Scientist: The target is an ATP-binding protein from stony corals (Scleractinia), or possibly one domain of it: MRKGQKYMAQEDGRVYFYFEKLGFPSGTFRQVLSKYVNGLLNTKGGMLVFGVEPRSRKIIGCDIKTRLHEDLFRLEFDNEVRTTRPTVSPSLCRFVVTRLEDFPGLSILEIKIGAGPIGEMFMNHAEQVFVVRRRQLFGPLIPQEIKDLVIAKYREEITSTCNLLSPVPKEKESQDPQVE

The starting design is a 64-residue minibinder: MEELFDRFEALSEADQDRFVRGAELGNARRWARVLGLPPLDDEAEPPLIQYAKFLHRRRERRRQ

A model of the two together, with the target as the first chain:
Amino acid sequence: MRKGQKYMAQEDGRVYFYFEKLGFPSGTFRQVLSKYVNGLLNTKGGMLVFGVEPRSRKIIGCDIKTRLHEDLFRLEFDNEVRTTRPTVSPSLCRFVVTRLEDFPGLSILEIKIGAGPIGEMFMNHAEQVFVVRRRQLFGPLIPQEIKDLVIAKYREEITSTCNLLSPVPKEKESQDPQVE
Amino acid sequence: MEELFDRFEALSEADQDRFVRGAELGNARRWARVLGLPPLDDEAEPPLIQYAKFLHRRRERRRQ
């Protein structure tokens, strides 16, 4: 990876959130993690990419110079995961730092979060729930929104199972925005 | 289902906790009846249990 190149997102329709700056481990970075890690766990997973300009997708780099500096951000990420409830499977989480070829003092941080099990709803250390819809983060959800989310997740799972089992899917979606 | 969730929320925290314990033992439908909730069917039981567990976890975190 080189500064000024376009960041190449992997195919697969995965959700990507881009951040130009990393911030402080216990400050802005922590605040981003508490919202976005939660939102990705509660929906379909995705990627957080630090050191990339969101609009142009150009690689800018963030200031991760040393292994010690990297470890401070990794610790903060590990703390966010460890304080999430219910317990997050380690297999859902990856933390990758890639140094820029032309500027060894600059790096890209990539955080991959898998989708949590459909039957689980995760809360962060502040007891908040976030979701990702149409590539945007929403939250913290209020109690009514949390109820609506639980109902929608279960209905989606039932509909998918029925479609897989039926030779010709029936159009019995209760996915009407209002309700049944 | 909306009525079911509204009536569950109207239960005391102690009764909500009893429901969670019953659900963990496979007795959610029995405890719904004991607590005066509408009968649970196959469509309502899993999401109510998930919601009840979420509320329970949040209460436990606050006690710590």
């Amino acid at each position: 990876m080189r500064k000024g190149q376009k960041y190449m997102a992997q195919e697969d329709g995965r959700v990507y959130f881009y951040f130009e700056k990393l911030g402080f481990p216990s400050g802005t970075f922590r605040q981003v993690l508490s919202k976005y890690v939660n939102g990705l766990l509660n929906t379909k997973g995705g990627m957080l990419v630090f050191g990339v300009e969101p609009r142009s997708r150009k690689i800018i780099g963030c200031d991760i110079k040393t292994r010690l500096h990297e470890d401070l951000f990794r610790l903060e990420f590990d703390n966010e995961v460890r304080t999430t409830r219910p317990t997050v499977s380690p297999s859902l989480c990856r933390f990758v730092v890639t140094r820029l070829e032309d500027f060894p003092g600059l790096s890209i941080l990539e955080i991959k979060i898998g989708a949590g099990p459909i039957g689980e709803m995760f809360m962060n250390h502040a007891e908040q729930v976030f979701v990702v819809r149409r590539r945007q983060l929403f939250g913290p959800l209020i109690p009514q929104e949390i109820k609506d989310l639980v109902i929608a997740k279960y209905r989606e799972e039932i509909t998918s199972t029925c479609n897989l089992l039926s030779p010709v899917p029936k159009e019995k979606e209760s996915q009407d925005p209002q309700v049944e | 289902m909306e009525e079911l969730f509204d009536r569950f929320e109207a239960l005391s925290e102690a009764d909500q906790d009893r429901f969670v314990r019953g659900a963990e033992l496979g007795n959610a439908r029995r405890w719904a009846r004991v607590l005066g909730l509408p009968p649970l069917d196959d469509e309502a039981e899993p999401p109510l249990i998930q919601y009840a567990k979420f509320l329970h976890r949040r209460r436990e975190r606050r006690r710590q």

Where is the site?

Colleague: It spans the target's helical stretch from Q144 to I158 and the loops around R85 and from I118 to V129. Residues we mention numbered above 64 are the target's; the rest are the binder's. Every structure and binding effect here is computed, not measured.

Scientist: Each step edits the best design so far and is compared with it. What does R58→N in helix 4 do?

Colleague: The starting design has no reliable pose, so R58 has no known partners. The swap ranks lower and is dropped. The variant cannot be placed reliably either, leaving the cause unclear.

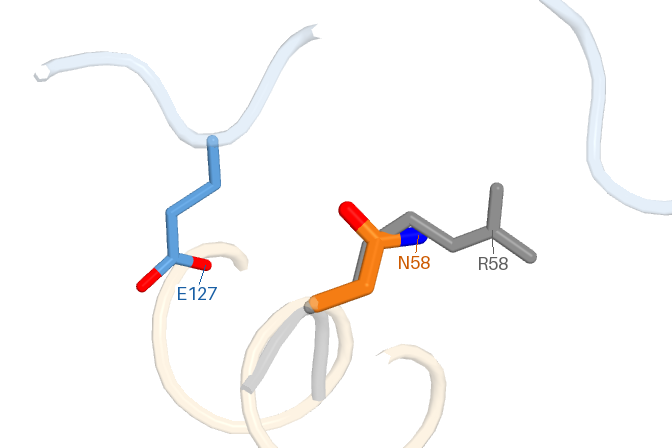
R58→N near target E127, with the old binder laid onto the new pose; in close-ups, old side chains are gray, new ones orange and target residues blue. Only one of the repeated predictions is pictured each time, with dashes for its possible hydrogen bonds; the text counts only contacts that most of the models share.

Scientist: And D6→E, a longer acid in helix 1?

Colleague: Again there are no starting contacts to go on. The ranking is essentially unchanged and the pose stays uncertain, so D6 remains.

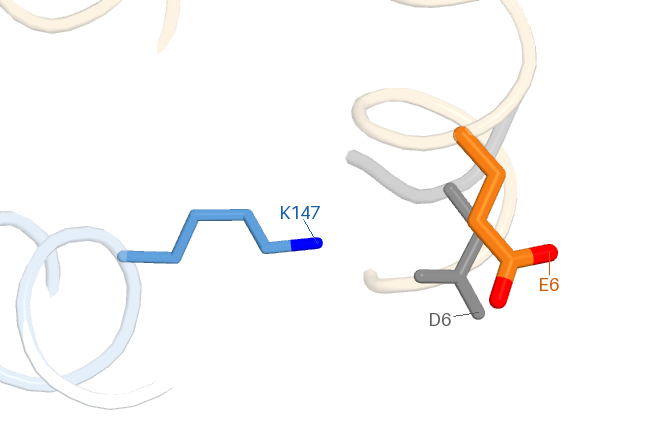
D6→E beside target K147.

Scientist: What about D6→E/R61→E, which also reverses a charge in helix 4?

Colleague: Neither old residue has defined contacts. The pair is predicted to diminish binding, still with no dependable pose. Since D6→E alone is neutral, the glutamate at 61 is the likelier cause.

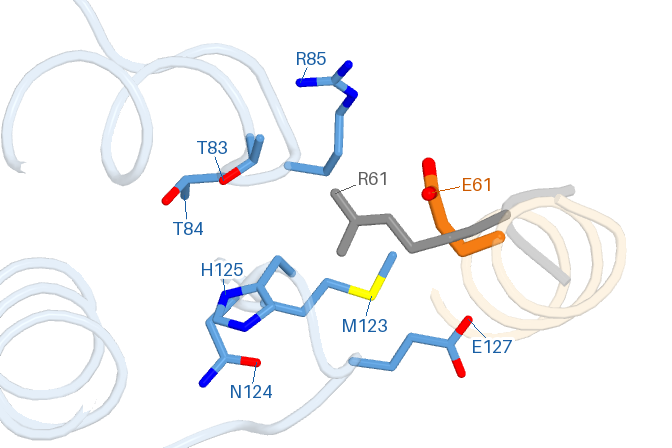
R61→E with target R85, M123 and E127.

Scientist: Suppose that arginine, with its partners unknown, becomes methionine: R61→M.

Colleague: That ranks higher and becomes the best design so far. A credible pose emerges, with M61 against R85, M123 and E127. This patch mixes both charges with a nonpolar residue, so a flexible, neutral side chain probably fits without repelling either charge.

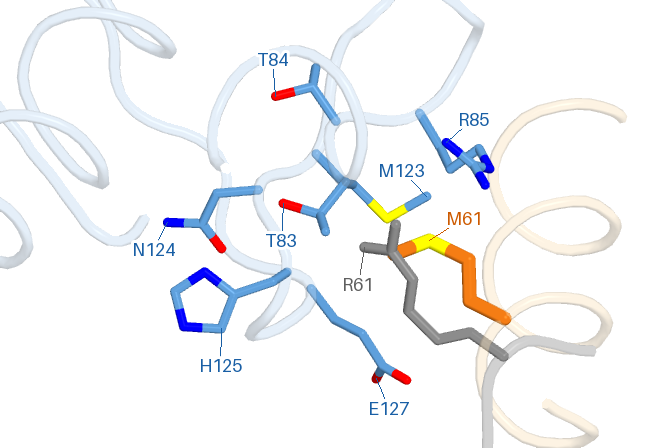
R61→M with target R85, M123 and E127.

Scientist: How does Y51→F/F54→I fare in helix 4?

Colleague: Y51 rests on I146 and K147, and F54 sits among M121, M123, V129 and I146. The variant is predicted to bind worse, and its pose becomes uncertain. Losing the tyrosine hydroxyl or the ring at 54 could be responsible; this step cannot separate them.

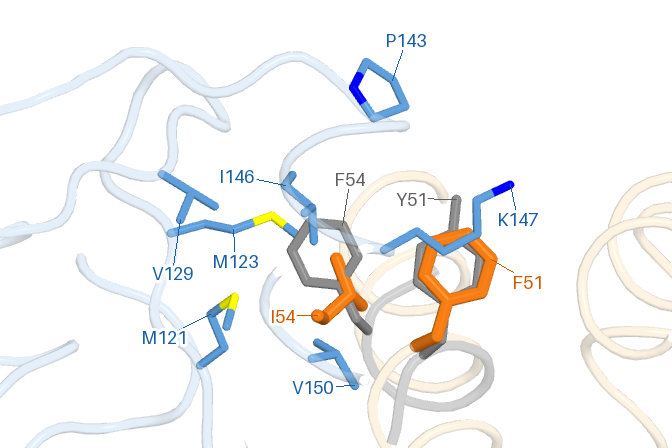
Y51→F/F54→I with target M121, M123, V129, I146 and K147.

Scientist: What happens with P47→A, earlier in that helix?

Colleague: P47 lies against V150 and Y154. The ranking holds about level, so the swap is not kept. Alanine retains only Y154, while the binder's F5 picks up V150, perhaps compensating.

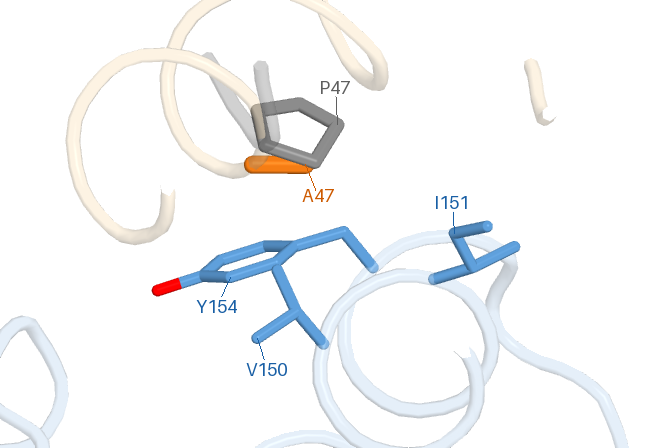
P47→A with target V150 and Y154.

Scientist: And R57→K, which keeps the positive charge?

Colleague: R57 touches R85, P86 and M123 and forms a salt bridge with E120. Lysine ranks lower, with no trustworthy pose. Charge alone evidently does not preserve the arrangement.

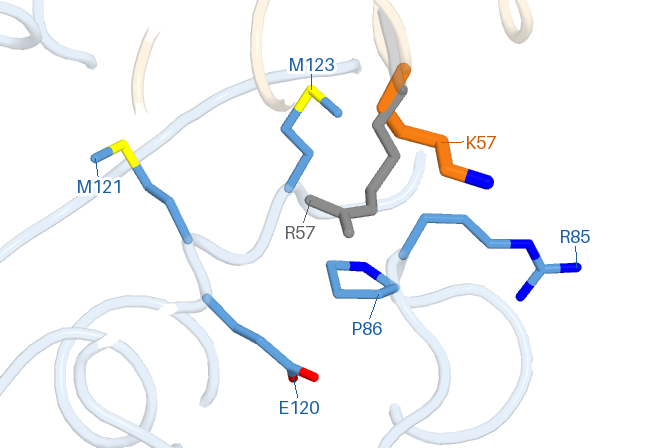
R57→K with target R85, P86, E120 and M123.

Scientist: What does a ring do in helix 1, with D6→Y?

Colleague: D6 makes a salt bridge with K147. Predicted binding is much the same, and D6 stays. Tyrosine finds no lasting partner, and the E43 bridge to R155 and the Q50 packing on Y154 also disappear. Those interactions seem to count for little here.

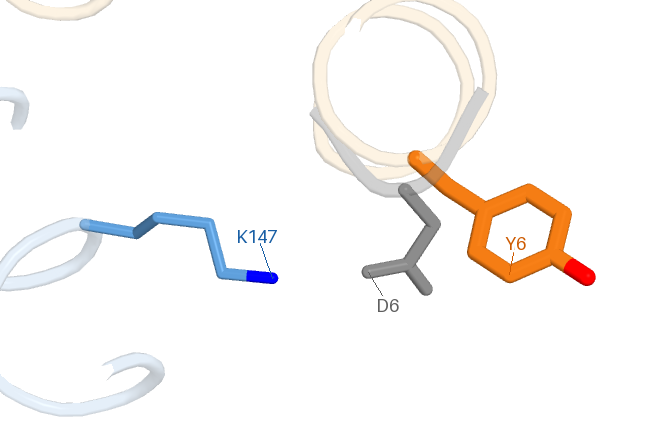
D6→Y beside target K147.

Scientist: How about F54→R/R62→M?

Colleague: F54 occupies its nonpolar cluster, while R62 lies against E127 and forms a salt bridge with it. This is predicted to diminish binding sharply, and the pose is no longer reliable. Putting a charge among nonpolar residues and removing a salt bridge could both be costly.

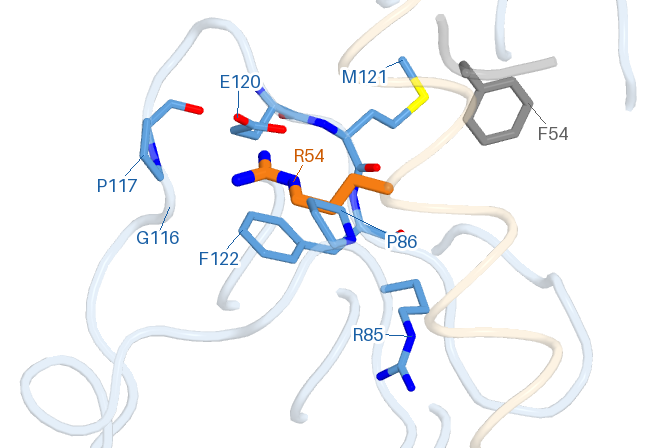
F54→R with target R85, E120 and M121, the variant laid onto the earlier design's pose.

Scientist: And E9→D/M61→K?

Colleague: E9 leans on K147 and pairs with its charge; M61 covers R85, M123 and E127. The variant ranks lower and cannot be placed with confidence. Aspartate may be too short for the bridge, or lysine may bring back the drawback of a charge at 61.

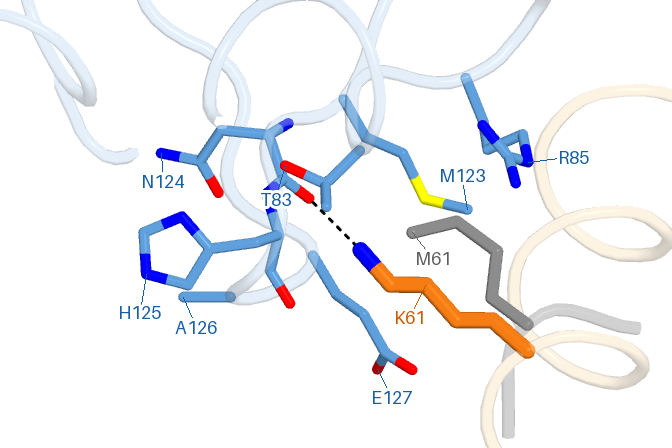
M61→K with target R85, M123 and E127.

Scientist: What comes of F5→L/P47→A?

Colleague: F5 touches K147 and I151, and P47 touches V150 and Y154. Together the swaps are predicted to boost binding, and both carry forward. L5 keeps the same partners, A47 keeps Y154, and the binder's E43 now packs against R155. Because P47→A alone is neutral, leucine probably makes the difference, alone or with alanine, perhaps fitting the target helix better than a rigid ring.

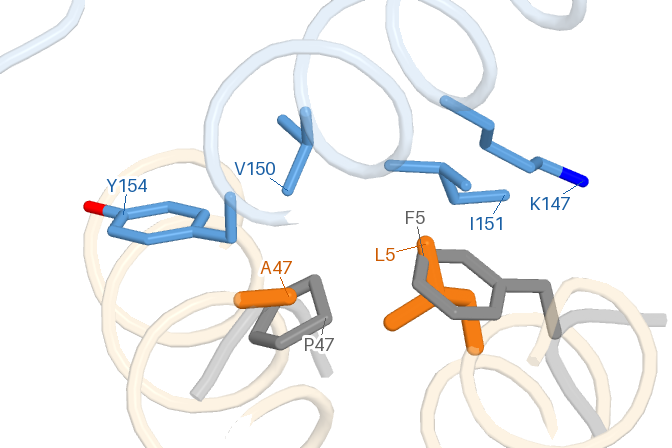
F5→L/P47→A with target K147, V150, I151 and Y154.

Scientist: Then what about L5→Y?

Colleague: L5 nestles against K147 and I151. Tyrosine ranks far lower, leaving no dependable pose. That fits the idea of limited room, and its hydroxyl may be awkward to bury. Leucine stays.

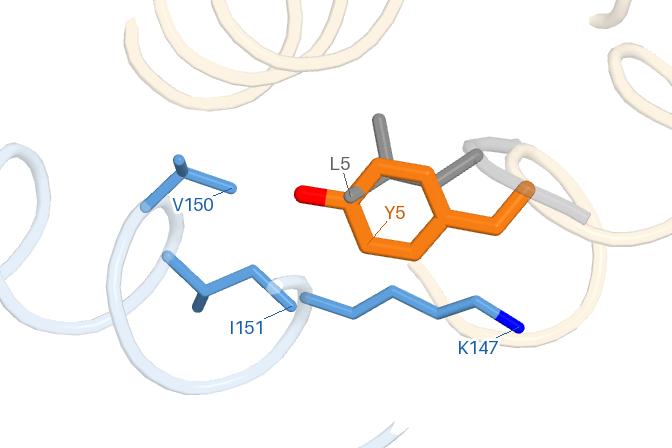
L5→Y with target K147, V150 and I151.

Scientist: Next door, what does the neutral amide of D6→Q do?

Colleague: It replaces the aspartate paired with K147. The ranking hardly moves, so it is not adopted. Q6 only grazes K147, while M61 gains H125. With glutamate, tyrosine and glutamine all making little difference, this salt bridge looks optional.

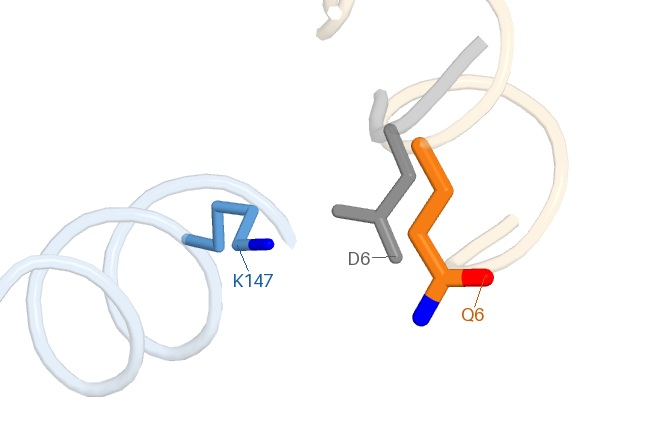
D6→Q beside target K147.

Scientist: And F54→A by itself?

Colleague: That removes the ring contacting M121, M123, V129 and I146. The design is predicted to bind far worse, and the pose becomes unreliable. This isolates F54 as a likely anchor: a methyl group cannot fill the same nonpolar space. It may also account for part of both earlier losses involving 54.

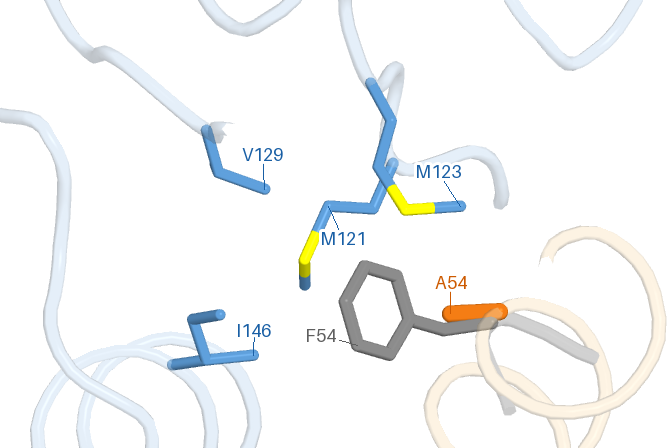
F54→A with target M121, M123, V129 and I146, the variant laid onto the earlier design's pose.

Scientist: What about R57→N, a short, uncharged replacement?

Colleague: In the best design so far, R57 lies against R85, P86 and M123, now without the E120 bridge. Asparagine ranks higher and is kept. It touches only P86; elsewhere M61 gains H125 and R58 loses E127. Removing a positive charge near R85 may help, which would fit lysine's poor showing, though the contacts do not explain why lysine trails arginine.

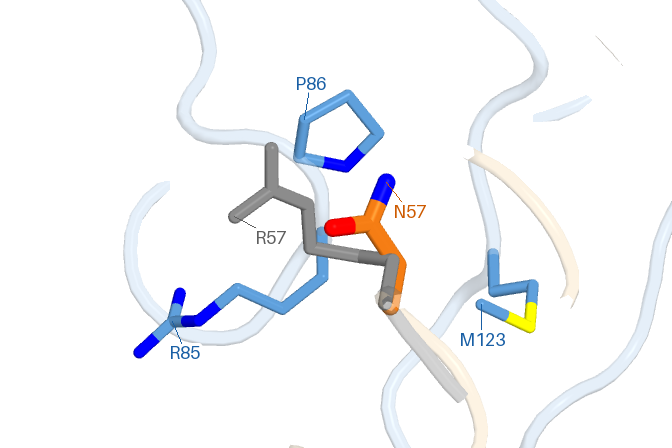
R57→N with target R85, P86 and M123.

Scientist: How does E2→M/E43→H turn out?

Colleague: E2 hydrogen-bonds to Q144 but sits near the like charge of D148. E43 contacts Y154, R155 and I158, with a salt bridge to R155. The pair is predicted to bind better, and both swaps stay. M2 packs against Q144, K147 and I151, H43 just brushes Y154, and N57 loses P86. Trading repulsion for nonpolar packing at 2 is a plausible reason, but neither swap appears alone.

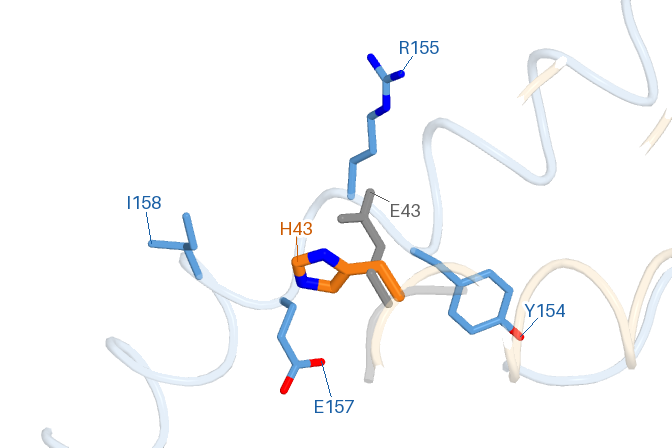
E43→H with target Y154, R155 and I158.

Scientist: And Q50→L, in helix 4?

Colleague: Q50 contacts G119, V150 and Y154, and hydrogen-bonds to Y154. Leucine is predicted to boost binding and is retained. It keeps those neighbours and adds E120, M121 and K153, while L5 and Y51 both gain V150. Filling the space between the target's loop and helix with a nonpolar side chain seems worth more than the hydrogen bond.

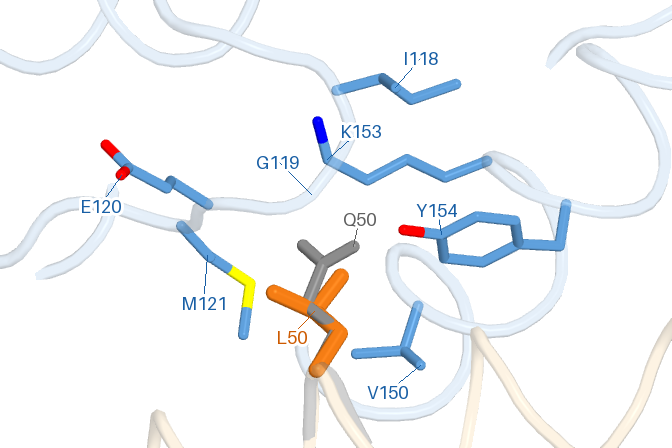
Q50→L with target G119, E120, M121, V150, K153 and Y154.

Scientist: Which design is best overall?

Colleague: The one carrying E2→M/F5→L/E43→H/P47→A/Q50→L/R57→N/R61→M. It ranks far higher than the start and has a confidently predicted interface. Its sequence is: MMELLDRFEALSEADQDRFVRGAELGNARRWARVLGLPPLDDHAEPALILYAKFLHNRREMRRQ

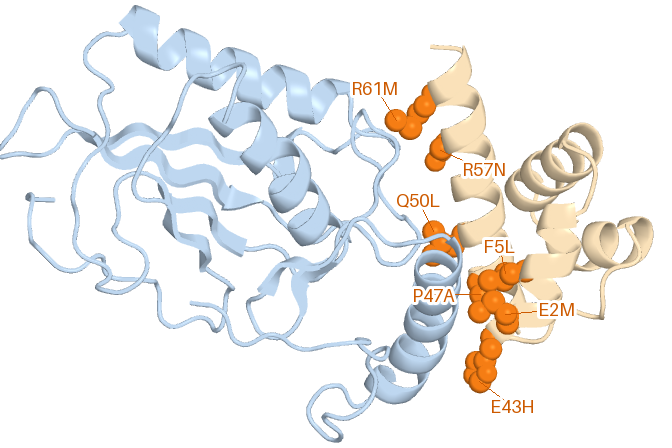
The final complex, with the target pale blue, the binder pale orange and side chains that differ from the start as orange spheres.

Scientist: So what does this target want from a binder?

Colleague: The predictions favor a nonpolar core along helix 4: phenylalanine at 54 against M121, M123, V129 and I146, leucine at 50 between the loop and V150 and Y154, and neutral methionine at 61 across R85, M123, H125 and E127. On helix 1, they favor leucine at 5 against K147, V150 and I151, and probably methionine at 2 in place of an acid near D148. At 57, short, neutral asparagine is preferred.

Y51 against K147 and V150, and the salt bridges from E9 to K147 and R62 to E127, are sensible to keep, though none is changed alone. Position 6 is tolerant, and 47 accepts proline or alanine. The predictions argue against shrinking 54, tyrosine at 5, lysine at 57, asparagine at 58 and charged side chains at 61.